The target is an inner membrane protein (DUF1819) from Levilactobacillus.

Target sequence: MAQYSASMITHSFWFDEFSQYLALREQGIDDDDIRLMSIDENYFQQRSKARARDMIRTVQRRAGVLDEDYFDLFPSLDLANQKLMNLIAILKLNHLFDDFMYEVYRSELLLGDAKLHSYEVEAFFNQKQVSSPQIATWTEQTIHRLSGTFKTFLREADLLEDQSDFDLVKRPLLDTRLEVLLQAKGATRQLAALLGR

Starting nanobody, numbered sequentially along the chain: EVQLQESGGGLVQAGGSLRLSCAASGRPVSRLFMGWFRQAPGKEREFVAEIMPRSGIAYYADSVKGRFTISRDNAKNTVYLQMNSLKPEDTAVYYCAARLPGYSGLQYWGQGTQVTVSS

Co-folded model of the target and the binder:
Amino acid sequence: MAQYSASMITHSFWFDEFSQYLALREQGIDDDDIRLMSIDENYFQQRSKARARDMIRTVQRRAGVLDEDYFDLFPSLDLANQKLMNLIAILKLNHLFDDFMYEVYRSELLLGDAKLHSYEVEAFFNQKQVSSPQIATWTEQTIHRLSGTFKTFLREADLLEDQSDFDLVKRPLLDTRLEVLLQAKGATRQLAALLGR
Amino acid sequence: EVQLQESGGGLVQAGGSLRLSCAASGRPVSRLFMGWFRQAPGKEREFVAEIMPRSGIAYYADSVKGRFTISRDNAKNTVYLQMNSLKPEDTAVYYCAARLPGYSGLQYWGQGTQVTVSS
Repeated sequence: MAQYSASMITHSFWFDEFSQYLALREQGIDDDDIRLMSIDENYFQQRSKARARDMIRTVQRRAGVLDEDYFDLFPSLDLANQKLMNLIAILKLNHLFDDFMYEVYRSELLLGDAKLHSYEVEAFFNQKQVSSPQIATWTEQTIHRLSGTFKTFLREADLLEDQSDFDLVKRPLLDTRLEVLLQAKGATRQLAALLGR
Repeated sequence: EVQLQESGGGLVQAGGSLRLSCAASGRPVSRLFMGWFRQAPGKEREFVAEIMPRSGIAYYADSVKGRFTISRDNAKNTVYLQMNSLKPEDTAVYYCAARLPGYSGLQYWGQGTQVTVSS
């Protein structure tokens, strides 16, 4: 049984911080020192020490689900594909968001409608509340905030574009090297979602 | 500080096969993006194939997929390009390339080896 979490409602996409973290890591600065740079020196320019601590912990967890092959490739990718790698890390950590990508985003690419309406997002969460005892206990406020977070992250990854009545669903131009890496690492759901297959 | 020496080029008939070798020194090929590029007369140098450090995951230009295979032998510190079903348009100087992972972007090149495919 998949374990779901609503913890994303307090997190940002943090692409700039993810990219900066990988650069520091390449310089040989260890994770404990990077964490102190974030908290004590506000290296990542967060609004408070509590936010800086939460941000760096989350960014380090996101990087932790990727291996050295991803990190070796990251600097040679264009900005759009670097953001996709950040998104892939988030999907690996959050099963509900991964389900949303596979079931909702992917379906919009397959159907060719290219429009994501709020009622489609609501239908996803309604179905998950029926099928998951864990999600069934979540409040409507929690669901609403998650809906907003999922859309915000996809807009930041340039997979959605906010329109008045819907989001325009955008197909990424996936770098061939990233595609081959995802296939070789068994990230088949993430790859299927990004390619609309 | 990486030195690359290609070998194995030559003349071959269309439909034939050829294997290129690239012997590396200075750094282990298992720690480098090792690859092959080619340049036909009057054209820009183009990507052919590359093998990632550590895992050895390989990727190819569309024009050579299914016909060319890149591989490496870590014990000999050597990378190979097996070229099958050769076509006249594969005629080019083939260059071995090594690229350091990370943000430095440093890339090293061999001298090139000529491959000529006759009809």

Nothing here rests on a binding measurement; every structure and outcome is a prediction.

## Round 1: L32Y and S104P

The binder's L32 in CDR1 and S104 in CDR3 start without stable target contacts. Mutating both is predicted to help binding, and the variant becomes the incumbent.

Y32 stays clear, but P104 rests against target P75. Binder Y59 reaches target V180 and binder R99 hydrogen-bonds to target S76, while binder Y103 loses its packing against target A23, E26 and P75. Proline may stiffen CDR3 in a useful shape, though Y32 could also contribute.

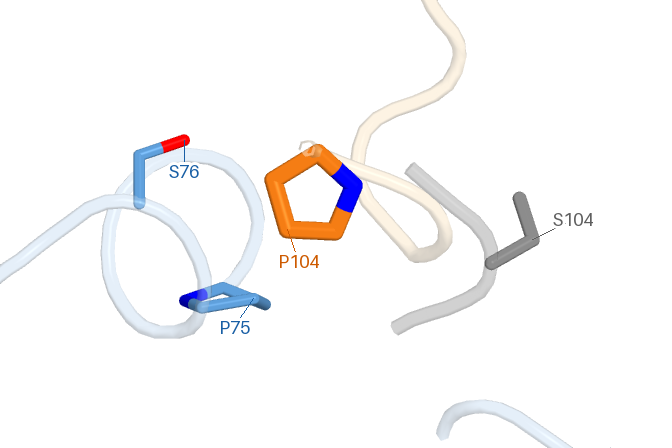
S104P near target P75 and S76, with the old binder overlaid on the new pose, the old side chain gray, the new one orange and target residues blue. Each close-up shows one of several predicted models, with close polar atoms joined by dashes; the text counts only contacts that most of the models share.

## Round 2: A58N and R99H

In CDR2, A58 grazes target V180. In CDR3, R99 hydrogen-bonds to target S76 but lies near the similarly charged target R177. The modelled interaction is disfavoured, so the incumbent stays.

N58 still only grazes, and H99 makes no lasting contact. Histidine should ease the repulsion, but its shorter reach may cost more, unless N58 is responsible.

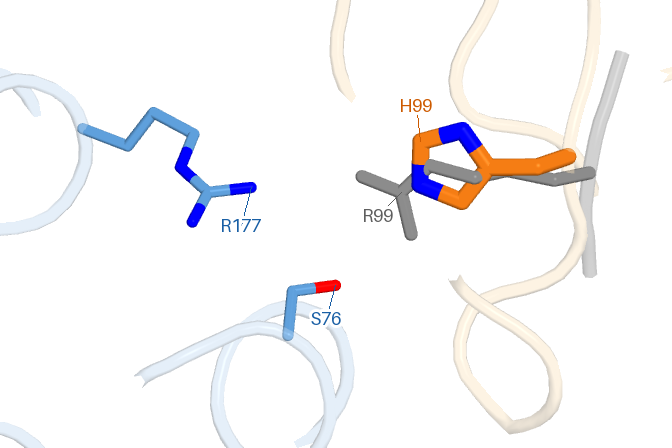
R99H with target S76 and R177.

## Round 3: R54V and P104T

The binder's R54, in CDR2, lies against target E68 and forms a salt bridge with target D72; its P104 meets target P75. Predicted binding is much weaker than the incumbent's.

The variant cannot be placed reliably. Valine cannot pair with an acidic patch, which is a plausible cause, although the proline goes at the same time.

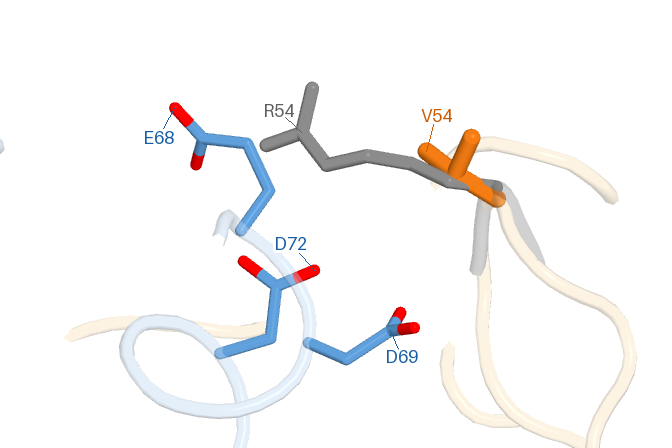
R54V with target E68, D69 and D72.

## Round 4: I57K and Y59E

In CDR2, I57 contacts target A184, and Y59 leans against target R177 and V180. The pair is computed to be strongly unfavourable for binding.

No convincing complex emerges. Both mutations bring charge to what looks like hydrophobic packing, where shedding water would be costly.

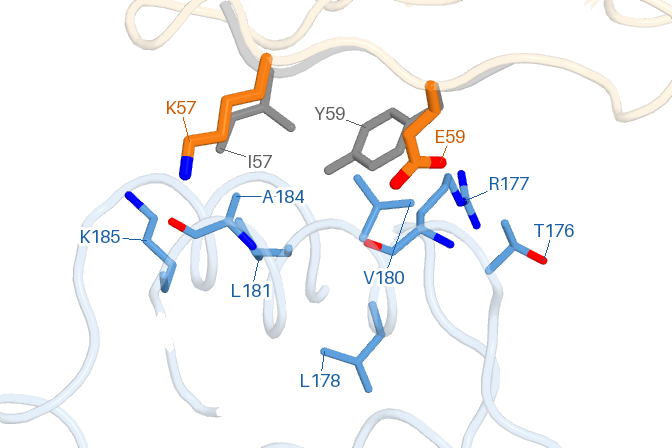
I57K and Y59E overlaid on the earlier pose, near target R177, V180, L181 and A184.

## Round 5: Y59E and P104E

Here glutamates replace the binder's Y59, against target R177 and V180, and its P104, against target P75. Make both mutations and expected binding drops sharply.

The binding mode is uncertain. One might hope for a salt bridge from E59 to target R177, but any such gain seems outweighed by giving up one or both rings.

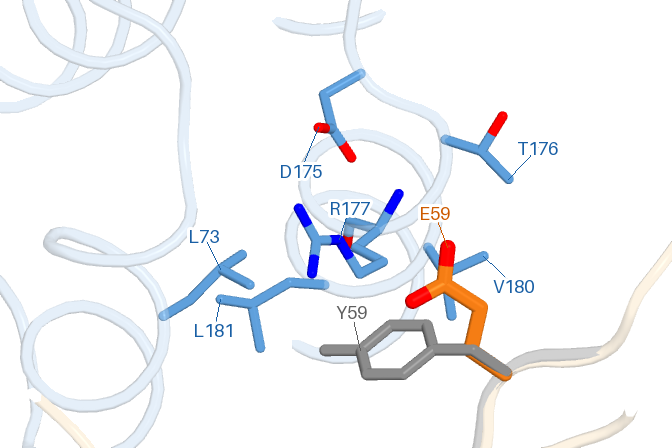
Y59E overlaid on the earlier pose, near target R177, V180 and L181.

## Round 6: L100R and L106P

Neither of these CDR3 leucines contacts the target consistently. Replacing them hurts predicted binding badly.

The model finds no dependable placement, and lost contacts cannot explain that. The leucines may support the loop, or proline at 106 may distort its backbone.

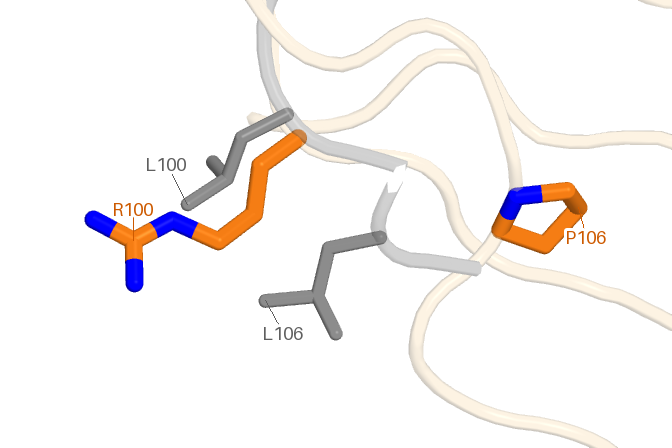
L100R and L106P, with no target residue close enough to draw.

## Round 7: Y59S and R99H

The binder's Y59 covers target R177 and V180, while its R99 bonds to target S76 near R177. With both replaced, the modelled interaction is heavily disfavoured.

No clear pose survives. R99H did less harm in round 2 with a different partner, so suspicion falls on serine, which is too small to cover the tyrosine's patch.

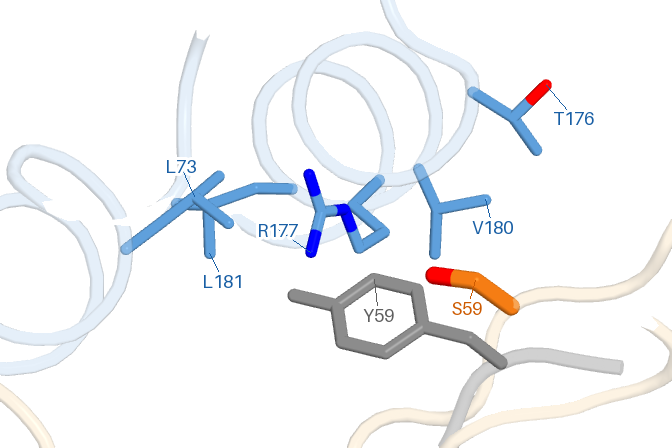
Y59S with target R177, V180 and L181.

## Round 8: V29I and R31S

V29 and R31 sit in CDR1 without lasting target contacts. Predicted binding improves over the incumbent, and both mutations are carried forward.

I29 and S31 do not engage the target either, so contacts leave the gain unexplained. An effect on loop shape is possible.

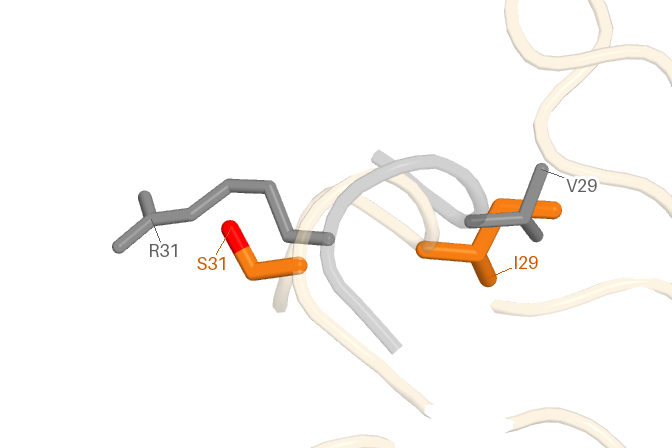
V29I and R31S, with no target residue close enough to draw.

## Round 9: M52K and P101R

M52 in CDR2 now rests against target D69, and P101 in CDR3 against target D72. The pair is predicted to be very unfavourable for binding.

There is no trustworthy pose. Positive charges beside aspartates sound attractive, but these positions may need a close nonpolar fit more than charge pairing.

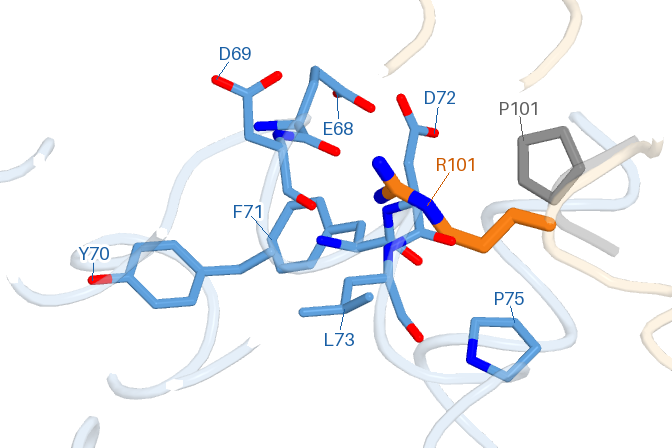
P101R overlaid on the earlier pose, near target E68, D69, D72 and P75.

## Round 10: P53A and P101L

The binder's P53, in CDR2, brushes target D72, and its P101 lies against the same residue. Swap out both prolines and computed binding falls steeply.

A53 loses its slight contact, while L101 still meets target D72. So small a change in contacts hardly explains the drop; the prolines may be holding their loops in shape.

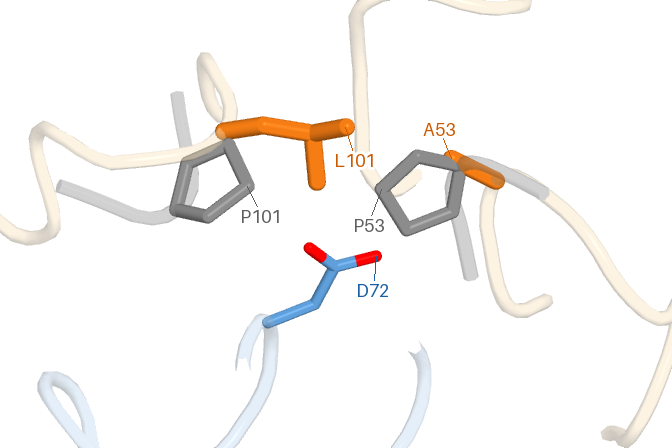
P53A and P101L with target D72.

## Round 11: I57N and G102K

The binder's I57 contacts target A184, and its G102, in CDR3, skims target E26 and P75. These mutations greatly hurt modelled binding.

The complex is poorly defined. As in round 4, a polar residue at 57 may suit the target's alanine badly, but lysine could also crowd the space at 102.

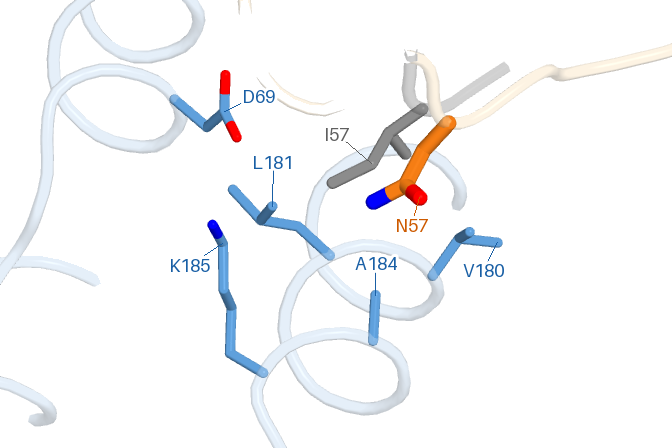
I57N with target V180, L181 and A184.

## Round 12: F33Y and Y59R

F33 in CDR1 lies against target D72, and Y59 in CDR2 against target R177 and V180. The variant's predicted interaction is strongly disfavoured.

It has no reliable pose. R59 would bring positive charge up to target R177, and the added hydroxyl at 33 may not fit; the two effects cannot be separated.

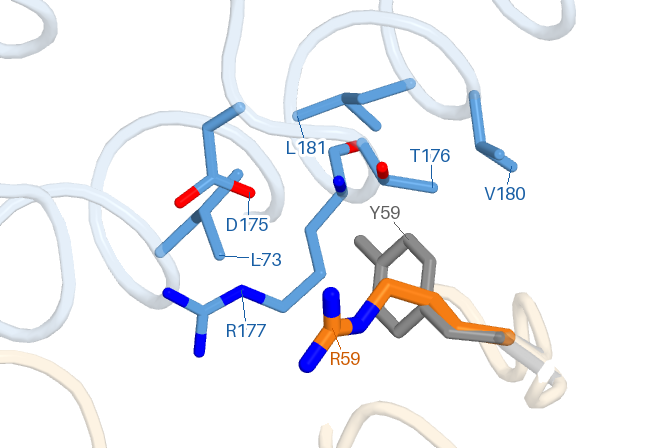
Y59R overlaid on the earlier pose, near target R177, V180 and L181.

## Round 13: M52V and P104T

The binder's M52 touches target D69, and its P104 now touches target P75 and S76. Expected binding is far weaker than the incumbent's.

Again the placement is doubtful. Valine lacks methionine's reach, though P104T also appeared in round 3 and could contribute to both losses.

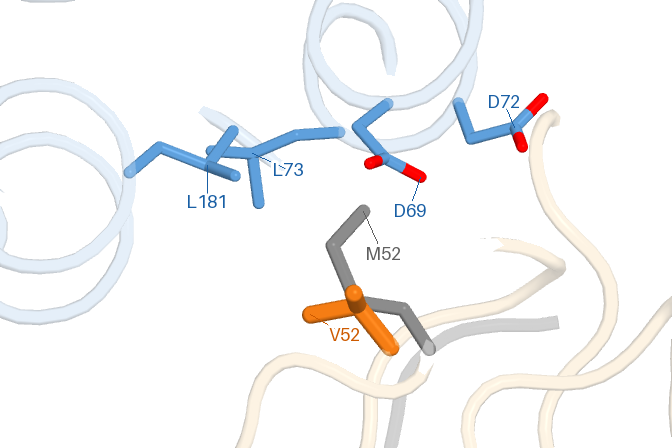
M52V with target D69, D72, L73 and L181.

## Round 14: Y59F and P104F

Phenylalanines replace the binder's Y59, against target R177 and V180, and its P104, against target P75 and S76. Together they are roughly neutral for predicted binding, so the incumbent stays.

F59 keeps both contacts, suggesting that the ring matters more than the hydroxyl. F104 disengages and binder R99 loses its bond to target S76, but binder Y103 returns to target P75, perhaps compensating.

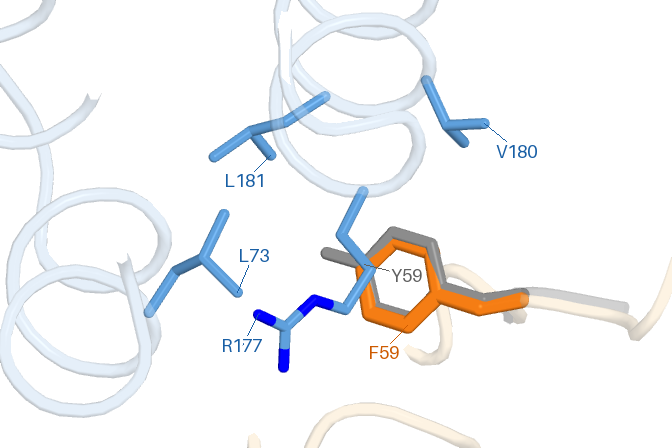
Y59F with target L73, R177, V180 and L181.

## Round 15: Y59F and G105S

Y59F removes the hydroxyl from the binder's ring at target R177 and V180, while G105S alters a CDR3 residue with no stable target contact. Make both and predicted binding goes up, giving a new incumbent.

F59 keeps its contacts, S105 adds none, and binder R99 again loses its bond to target S76. Contacts do not explain the gain. Phenylalanine may suit the nonpolar patch, or serine may steady the loop.

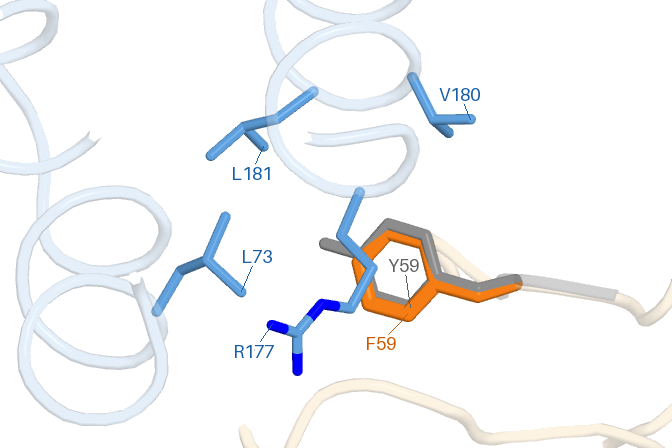
Y59F beside target L73, R177, V180 and L181.

## What this target wants

The best design carries V29I, R31S, L32Y, Y59F, S104P and G105S. It has a confidently modelled interface and is predicted to bind far better than the starting nanobody.

Final sequence: EVQLQESGGGLVQAGGSLRLSCAASGRPISSYFMGWFRQAPGKEREFVAEIMPRSGIAFYADSVKGRFTISRDNAKNTVYLQMNSLKPEDTAVYYCAARLPGYPSLQYWGQGTQVTVSS

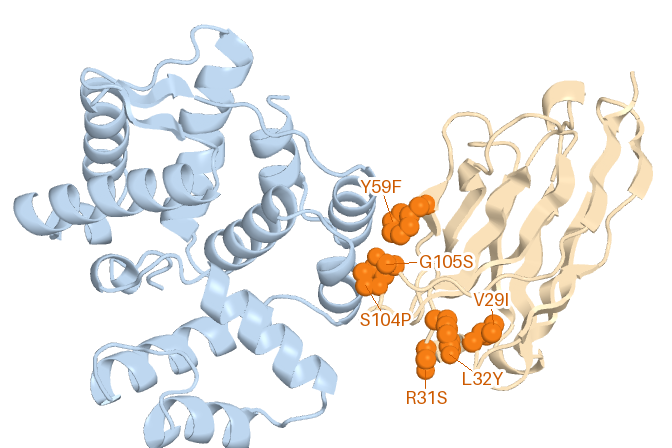
The final complex, with the target pale blue, the binder pale orange and side chains that differ from the start as orange spheres.

The predictions favour a binder that serves two helical patches. At the acidic one, binder R54 forms salt bridges with target E68 and D72, and binder S55 hydrogen-bonds to target D69. Around them, nonpolar side chains supply the fit: binder M52 against target D69, and binder F33, P53 and P101 against target D72.

At the more hydrophobic patch, the predictions favour isoleucine at binder 57 against target A184, and an aromatic ring at binder 59 across target R177 and V180. In CDR3, proline at 104 suits target P75 and S76, though a variant with phenylalanine there holds level. Binder R99 is worth keeping, but its hydrogen bond appears dispensable.

Avoid charged or small polar residues at binder 57 and 59, added positive charge at 52 and 101, and loss of R54 or the loop prolines. Treat positions without contacts carefully too, since mutating them accompanies both predicted gains and large losses. Because every mutation came with a partner, these single-position preferences remain inferences.